Changing a nanobody at its interface with Enhancer of rudimentary homolog

The starting design is a nanobody of 113 residues, modelled against a surface made largely of beta strands on Enhancer of rudimentary homolog from Galdieria. All structures and outcomes here come from a structure prediction model, and real binding may differ. Residues are numbered sequentially along each chain, with no antibody numbering scheme.

Target sequence: MGFSPVLVLVQWNRNKSSKTFYEYPSLEEALQGLCSWYENQLRQVQPHLVRIRYEANDLLHFLQQLTQLECLLYDSREGKYIPYGKEWIKQRMLGFLTRKANMK

Starting nanobody: DVQLVESGGGLVQPGGSLRLSCAASESISGIAILAWYRQGPGEQRELVAVILASGNAGYADSVKGRFTISRDNAKNMVYLLMSNLRPEDTAVYYCNRLNERPWGQGTQVTVSS

Predicted complex (target, then binder):
Amino acid sequence: MGFSPVLVLVQWNRNKSSKTFYEYPSLEEALQGLCSWYENQLRQVQPHLVRIRYEANDLLHFLQQLTQLECLLYDSREGKYIPYGKEWIKQRMLGFLTRKANMK
Amino acid sequence: DVQLVESGGGLVQPGGSLRLSCAASESISGIAILAWYRQGPGEQRELVAVILASGNAGYADSVKGRFTISRDNAKNMVYLLMSNLRPEDTAVYYCNRLNERPWGQGTQVTVSS
Repeated sequence: MGFSPVLVLVQWNRNKSSKTFYEYPSLEEALQGLCSWYENQLRQVQPHLVRIRYEANDLLHFLQQLTQLECLLYDSREGKYIPYGKEWIKQRMLGFLTRKANMK
Repeated sequence: DVQLVESGGGLVQPGGSLRLSCAASESISGIAILAWYRQGPGEQRELVAVILASGNAGYADSVKGRFTISRDNAKNMVYLLMSNLRPEDTAVYYCNRLNERPWGQGTQVTVSS
């Protein structure tokens, strides 16, 4: 139960039964979740690789190709969720990946 | 200000179908996100399905592929079409804006053999 400030709505493939949502406690965790999903896809295609490496543009193209992708963020000032689309998500993802690359 | 009233619940056999309705007291065309929740016996309320004004939708893993949320802005209605119902779908179902209060009375769905 509990309150989730972020929901990500996604349709993973052309099959309508792939429409789902994921709940996250923060935008950063939602962005990490999308990264983890993409990495899992890569592992399934390349099961013998010990570590998965990819460029930011590879992930951004993956997100662009999804049939549906929306991020719903709770705005406490307005008391409601605000939906954001693919372009917004891609911009936030690029910033997230840049920050991760710089962190030590 | 917007009141949302659920209806259409009932007793159904496993494998059956049921369509829940949610009537709004005023226009829903400006409501960005509408949702269905459910609460089973002794359980906490859970998000089942969500639909945006664009028509994009998302479903909990437990119901995806079986349930369909839709909205009819002209009639100020939100629907939940439930197919291939299972006993674990037994719950009181609620319609609301995403994570907003207050909750309506809900509509009871009972799936029993």

The nanobody's CDR2 runs along the target's strands. Its V50 and L52 cover the target's L9, while N56, A57 and Y59 form hydrogen bonds with the target's E70, Q68, T20 and F21. From CDR1, A32 rests on the target's P83, and I33 on L72 and Y81. CDR3 brings L98 and N99 against that same tyrosine. The framework takes part too, with L47 and A60 against the target's F21, D61 bonded to T20, and Q44 reaching M1. Every mutation below is in the nanobody.

What happens with A to I at position 32 and G to V at position 58? The variant is predicted to bind far worse, and the model cannot place it with confidence. A32 lies against the target's P83, and G58 only grazes L9, T20 and F21. Both mutations put a branched side chain where there was little or none, so crowding is a plausible cause at either site.

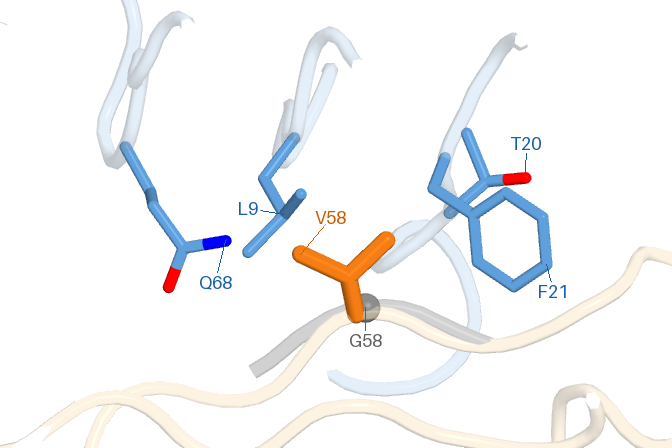
G to V at position 58, laid onto the earlier pose near the target's L9, T20 and F21, with the old side chain gray, the new one orange and target residues blue. Each close-up shows one of several predicted models, with close polar atoms joined by dashes; a bond that most other predictions lack is treated as absent in the text.

How about A to E at position 32 with N to I at position 99? The modelled interface deteriorates sharply, leaving no reliable pose. Glutamate would bring a charge up to the target's nonpolar P83, and isoleucine removes the polar amide that sits against the target's F3 and Y81. Either could be responsible.

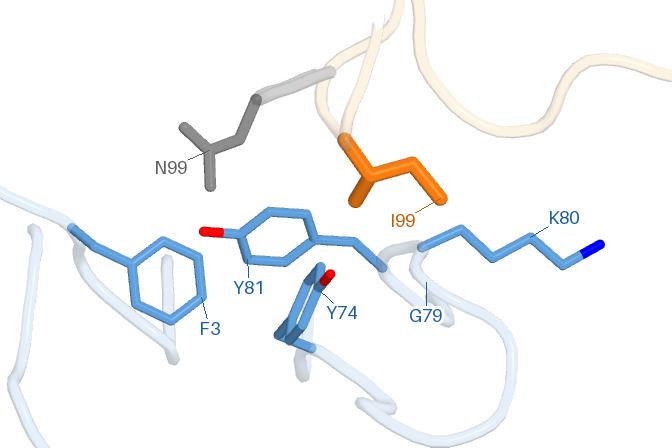
N to I at position 99, laid onto the earlier pose beside the target's F3, Y74 and Y81.

What does L to F at position 52 do alongside Y to L at position 59? Predicted binding is again much worse, with no dependable placement. L52 fits among the target's L9, E70 and L72, where a rigid ring may be too large. Y59 lies against the target's K19, and leucine would offer that lysine less surface than an aromatic ring does.

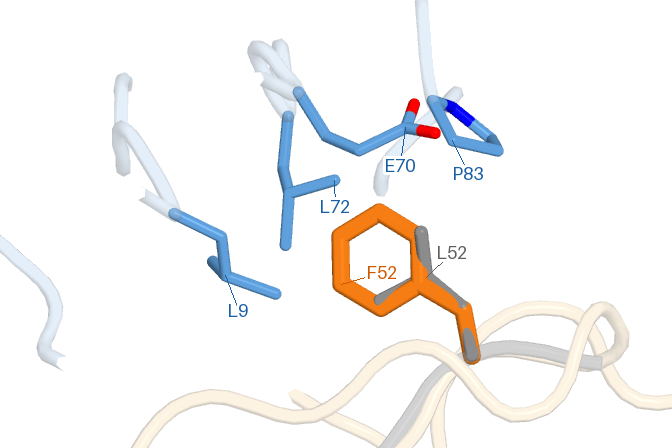
L to F at position 52, laid onto the earlier pose among the target's L9, E70, L72 and P83.

And N to L at position 99 with E to D at position 100? This pair is predicted to bind worse, and its pose is uncertain. E100 only brushes the target's G79 and K80, whereas N99 sits against F3 and Y81. That makes position 99 the likelier cause, though the trial cannot separate them. The starting design remains the best design so far.

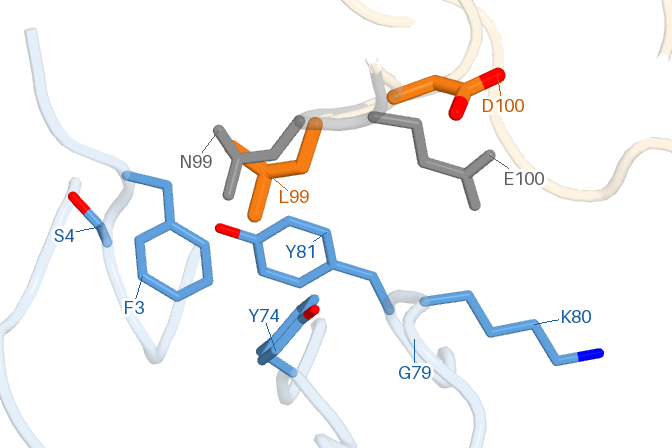
N to L at position 99 and E to D at position 100, with the target's F3, G79, K80 and Y81.

What comes of A to S at position 32 and Y to R at position 59? The modelled interface improves greatly, and this becomes the best design so far. S32 makes only light contact with the target's Y81 and P83. R59 gives up the tyrosine's packing on the target's K19 and forms hydrogen bonds with the backbone of K16 and K19, while the main-chain bonds to T20 and F21 persist. Arginine's long, hydrogen-donating side chain suits exposed backbone carbonyls, but the gain belongs to the pair.

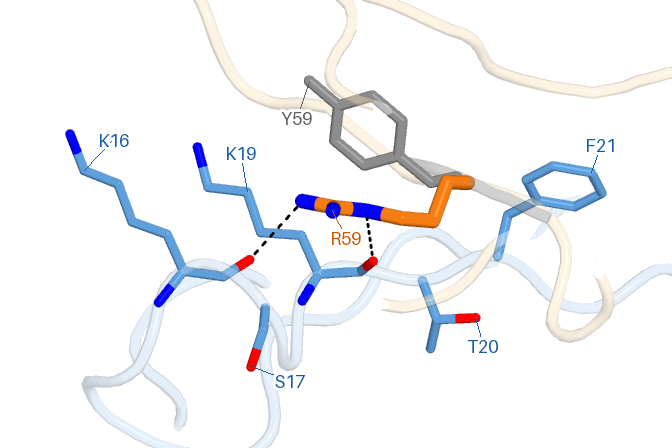
Y to R at position 59, beside the target's K16, K19, T20 and F21.

With S32 and R59 in place, what about I to V at position 33 and A to G at position 57? Predicted binding is about the same, so neither is kept. The shorter valine loosens the contact with the target's L72 and Y81. Glycine preserves the hydrogen bond to the target's Q68, which comes from the nanobody's backbone and needs no side chain.

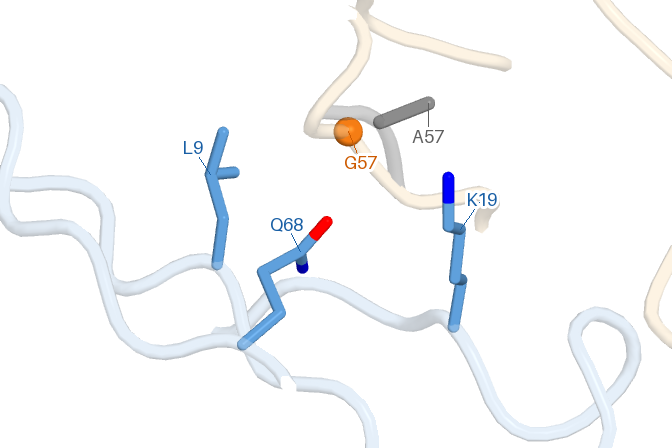
A to G at position 57, near the target's L9, K19 and Q68.

How does the design respond to V to S at position 50 and N to D at position 56? Its modelled interface deteriorates severely, and no trustworthy pose emerges. Serine takes away hydrophobic cover from the target's L9. N56 rests on the target's Q68 and hydrogen bonds to E70, and aspartate would replace that donor with a negative charge facing another. Both changes look unfavorable.

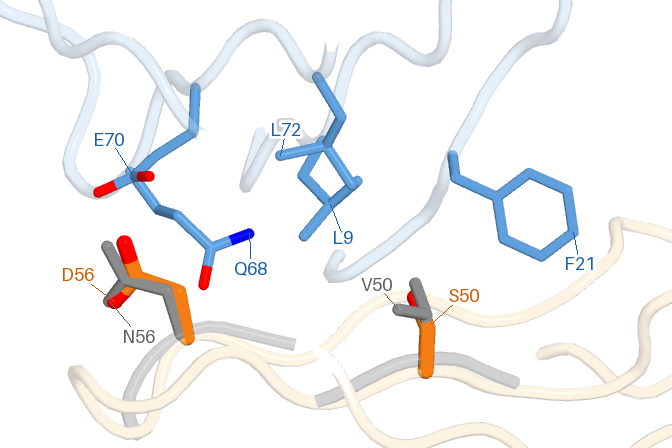
V to S at position 50 and N to D at position 56, laid onto the earlier pose near the target's L9, Q68 and E70.

What if V to D at position 50 comes with E to D at position 100? The result is predicted to bind far worse and cannot be docked confidently. The mutation at 100 keeps the charge at a site that hardly meets the target. The one at 50 would press a carboxylate against the target's L9, and the cost of stripping water from it is the more likely problem.

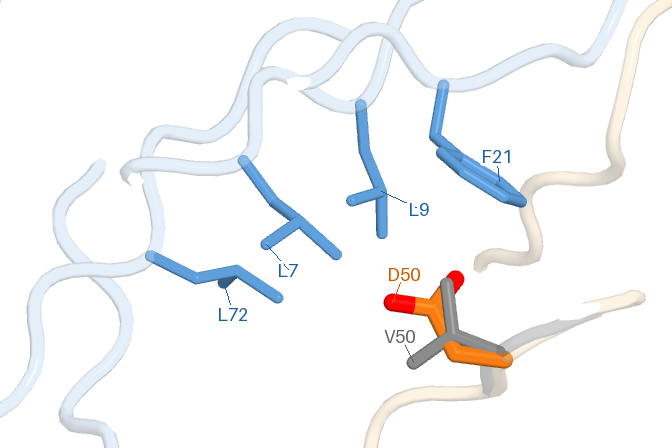
V to D at position 50, laid onto the earlier pose facing the target's L7, L9, F21 and L72.

Where do L to E at position 52 and N to Y at position 99 lead? They bring a large deterioration in the modelled interface, with no settled pose. Glutamate at 52 would sit between the target's leucines L9 and L72 and next to the like charge of E70. Tyrosine at 99 is much bulkier than the asparagine resting on the target's Y81 and may not fit.

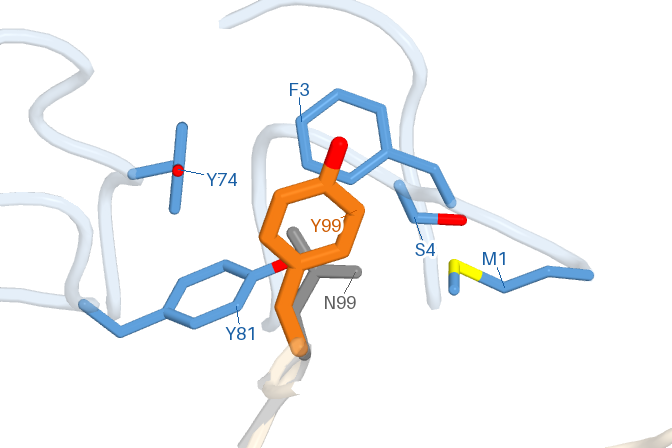
N to Y at position 99, with the target's F3, Y74 and Y81.

What is the effect of N to Y at position 56 with E to D at position 100? Predicted binding is far worse, and the model is unsure where the nanobody goes. A large ring replaces the compact amide that meets the target's Q68 and E70, probably disturbing that hydrogen bond. The peripheral aspartate at 100 cannot be ruled out, since it is never tried alone.

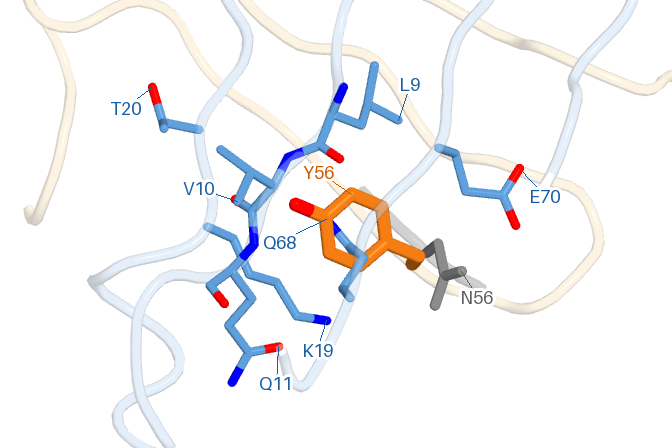
N to Y at position 56, laid onto the earlier pose near the target's L9, Q68 and E70.

What about A to S at position 53 together with R to Y at position 59? The modelled interface improves, giving a new best design so far. Position 53 has no consistent contact with the target as either residue. The restored tyrosine lies against the target's K19 and keeps the backbone bond to T20, but the bonds to K16, K19 and F21 drop away. These contacts do not explain the gain. They do show that arginine is not required, and the design now differs from the start only by S32 and S53.

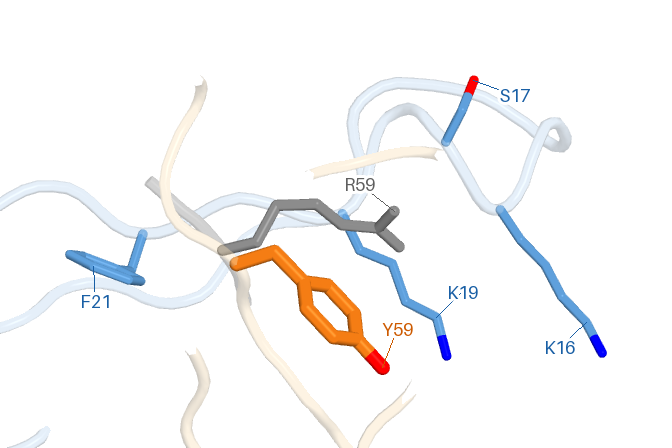
R to Y at position 59, beside the target's K16, K19 and F21.

How do L to F at position 98 and E to Q at position 100 fare? The modelled interface is essentially no better or worse, and the pair is left behind. F98 keeps the leucine's contacts with the target's L7 and Y81 and also reaches P5 and E23. Q100 grazes the target's Y74 instead of G79 and K80. There seems to be room for a ring at 98, though the wider contact brings this pair no advantage.

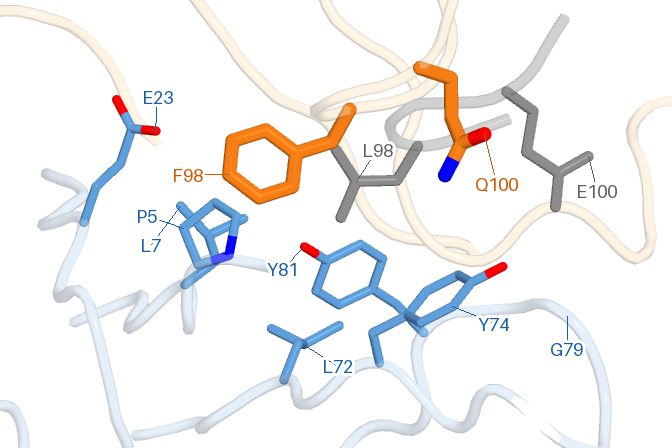
L to F at position 98 and E to Q at position 100, with the target's P5, L7, E23, Y74 and Y81.

What does L to G at position 98 do by itself? It is predicted to bind far worse, with no convincing pose. Glycine removes the side chain that spans the target's L7 and Y81, and it may also make CDR3 floppier. Taken with the tolerated phenylalanine, this suggests that the position needs hydrophobic bulk.

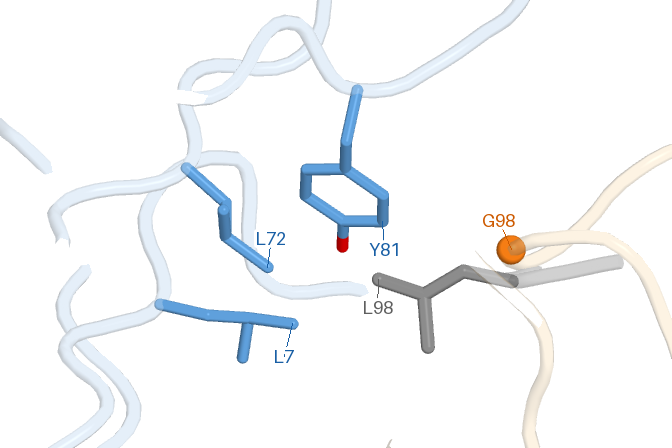
L to G at position 98, near the target's L7, L72 and Y81.

And N to L at position 99 on its own? The modelled interface deteriorates greatly, and the nanobody moves to a different pose. N99 had packed against the target's F3 and Y81, while L99 merely skims the target's Q41 and Q44. Leucine is close to asparagine in size, so the amide's polarity or its influence on loop shape may be what matters. That would also fit the variants carrying isoleucine or tyrosine here.

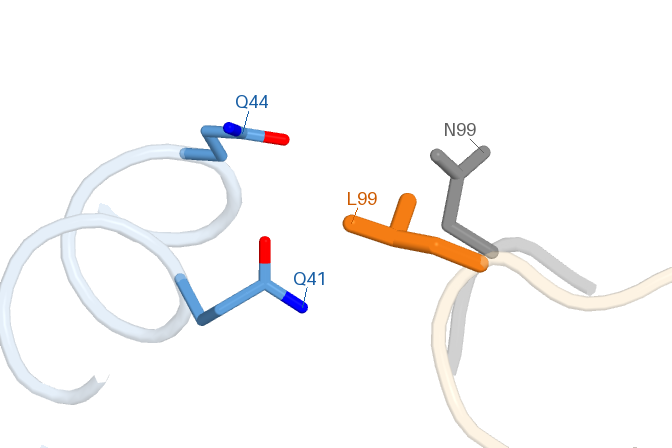
N to L at position 99, with the old binder laid onto the new pose near the target's Q41 and Q44.

What follows from A to T at position 57 and E to F at position 100? This variant is predicted to bind worse and also sits differently. The backbone bond from 57 to the target's Q68 is lost, T57 only brushes the target's I52, and F100 finds no stable partner. Since glycine is tolerated at 57, a branched side chain may be too much there, but the phenylalanine could also drive the shift.

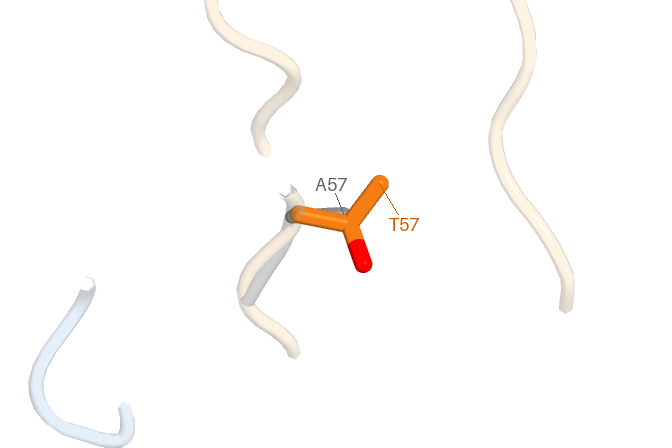
A to T at position 57, with the old binder laid onto the new pose and no target residue close enough to draw.

What happens with L to V at position 52 alone? The design is predicted to bind better, and the mutation is kept. V52 stays against the target's E70 and L72, gives up L9 and gains P83. Nearby, the nanobody's S54 forms a new hydrogen bond with the target's E70. A smaller side chain that is still hydrophobic may let CDR2 settle more snugly, consistent with the poor showing of the variants carrying phenylalanine or glutamate here.

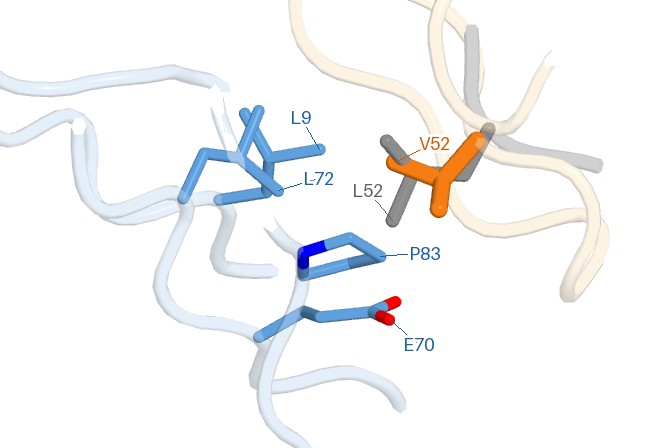
L to V at position 52, among the target's L9, E70, L72 and P83.

This is the best design overall, carrying A to S at position 32, L to V at position 52 and A to S at position 53. It is predicted to bind far better than the start, with a confidently modelled interface.

Final nanobody: DVQLVESGGGLVQPGGSLRLSCAASESISGISILAWYRQGPGEQRELVAVIVSSGNAGYADSVKGRFTISRDNAKNMVYLLMSNLRPEDTAVYYCNRLNERPWGQGTQVTVSS

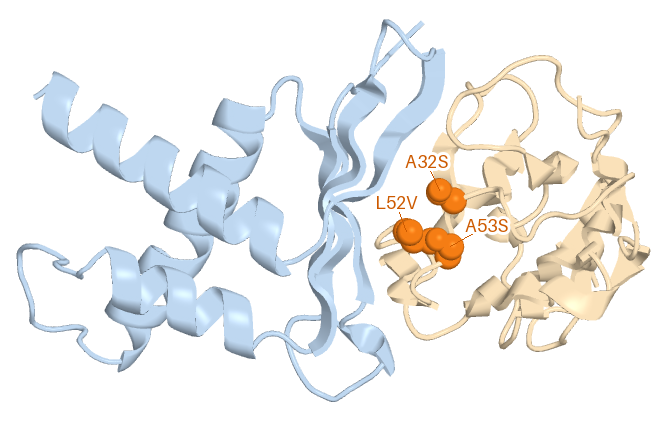
The final complex, with the target pale blue, the nanobody pale orange and the side chains that differ from the start as orange spheres.

On this target, the predictions favor hydrophobic cover for the strand surface formed by L7, L9, F21, L72, Y81 and P83. The nanobody supplies it with I33, L47, V50, a compact valine at 52 and a substantial side chain at 98, either leucine or phenylalanine. Around that core they favor hydrogen bond donors at 54 and 56 for the target's E70, backbone bonds from 57 and 59 to its Q68 and T20, and D61 beside T20. Position 59 accommodates tyrosine or arginine, and 99 does best as asparagine against the target's Y81. Serines at 32 and 53 belong to the best design, though neither is tested alone.

The clearest things to avoid are glycine at 98 and leucine at 99. Paired mutations also argue, less firmly, against polar or acidic residues at 50, acids at 52 or 56 near the target's E70, and added bulk at 32, 52 and 56 through 58.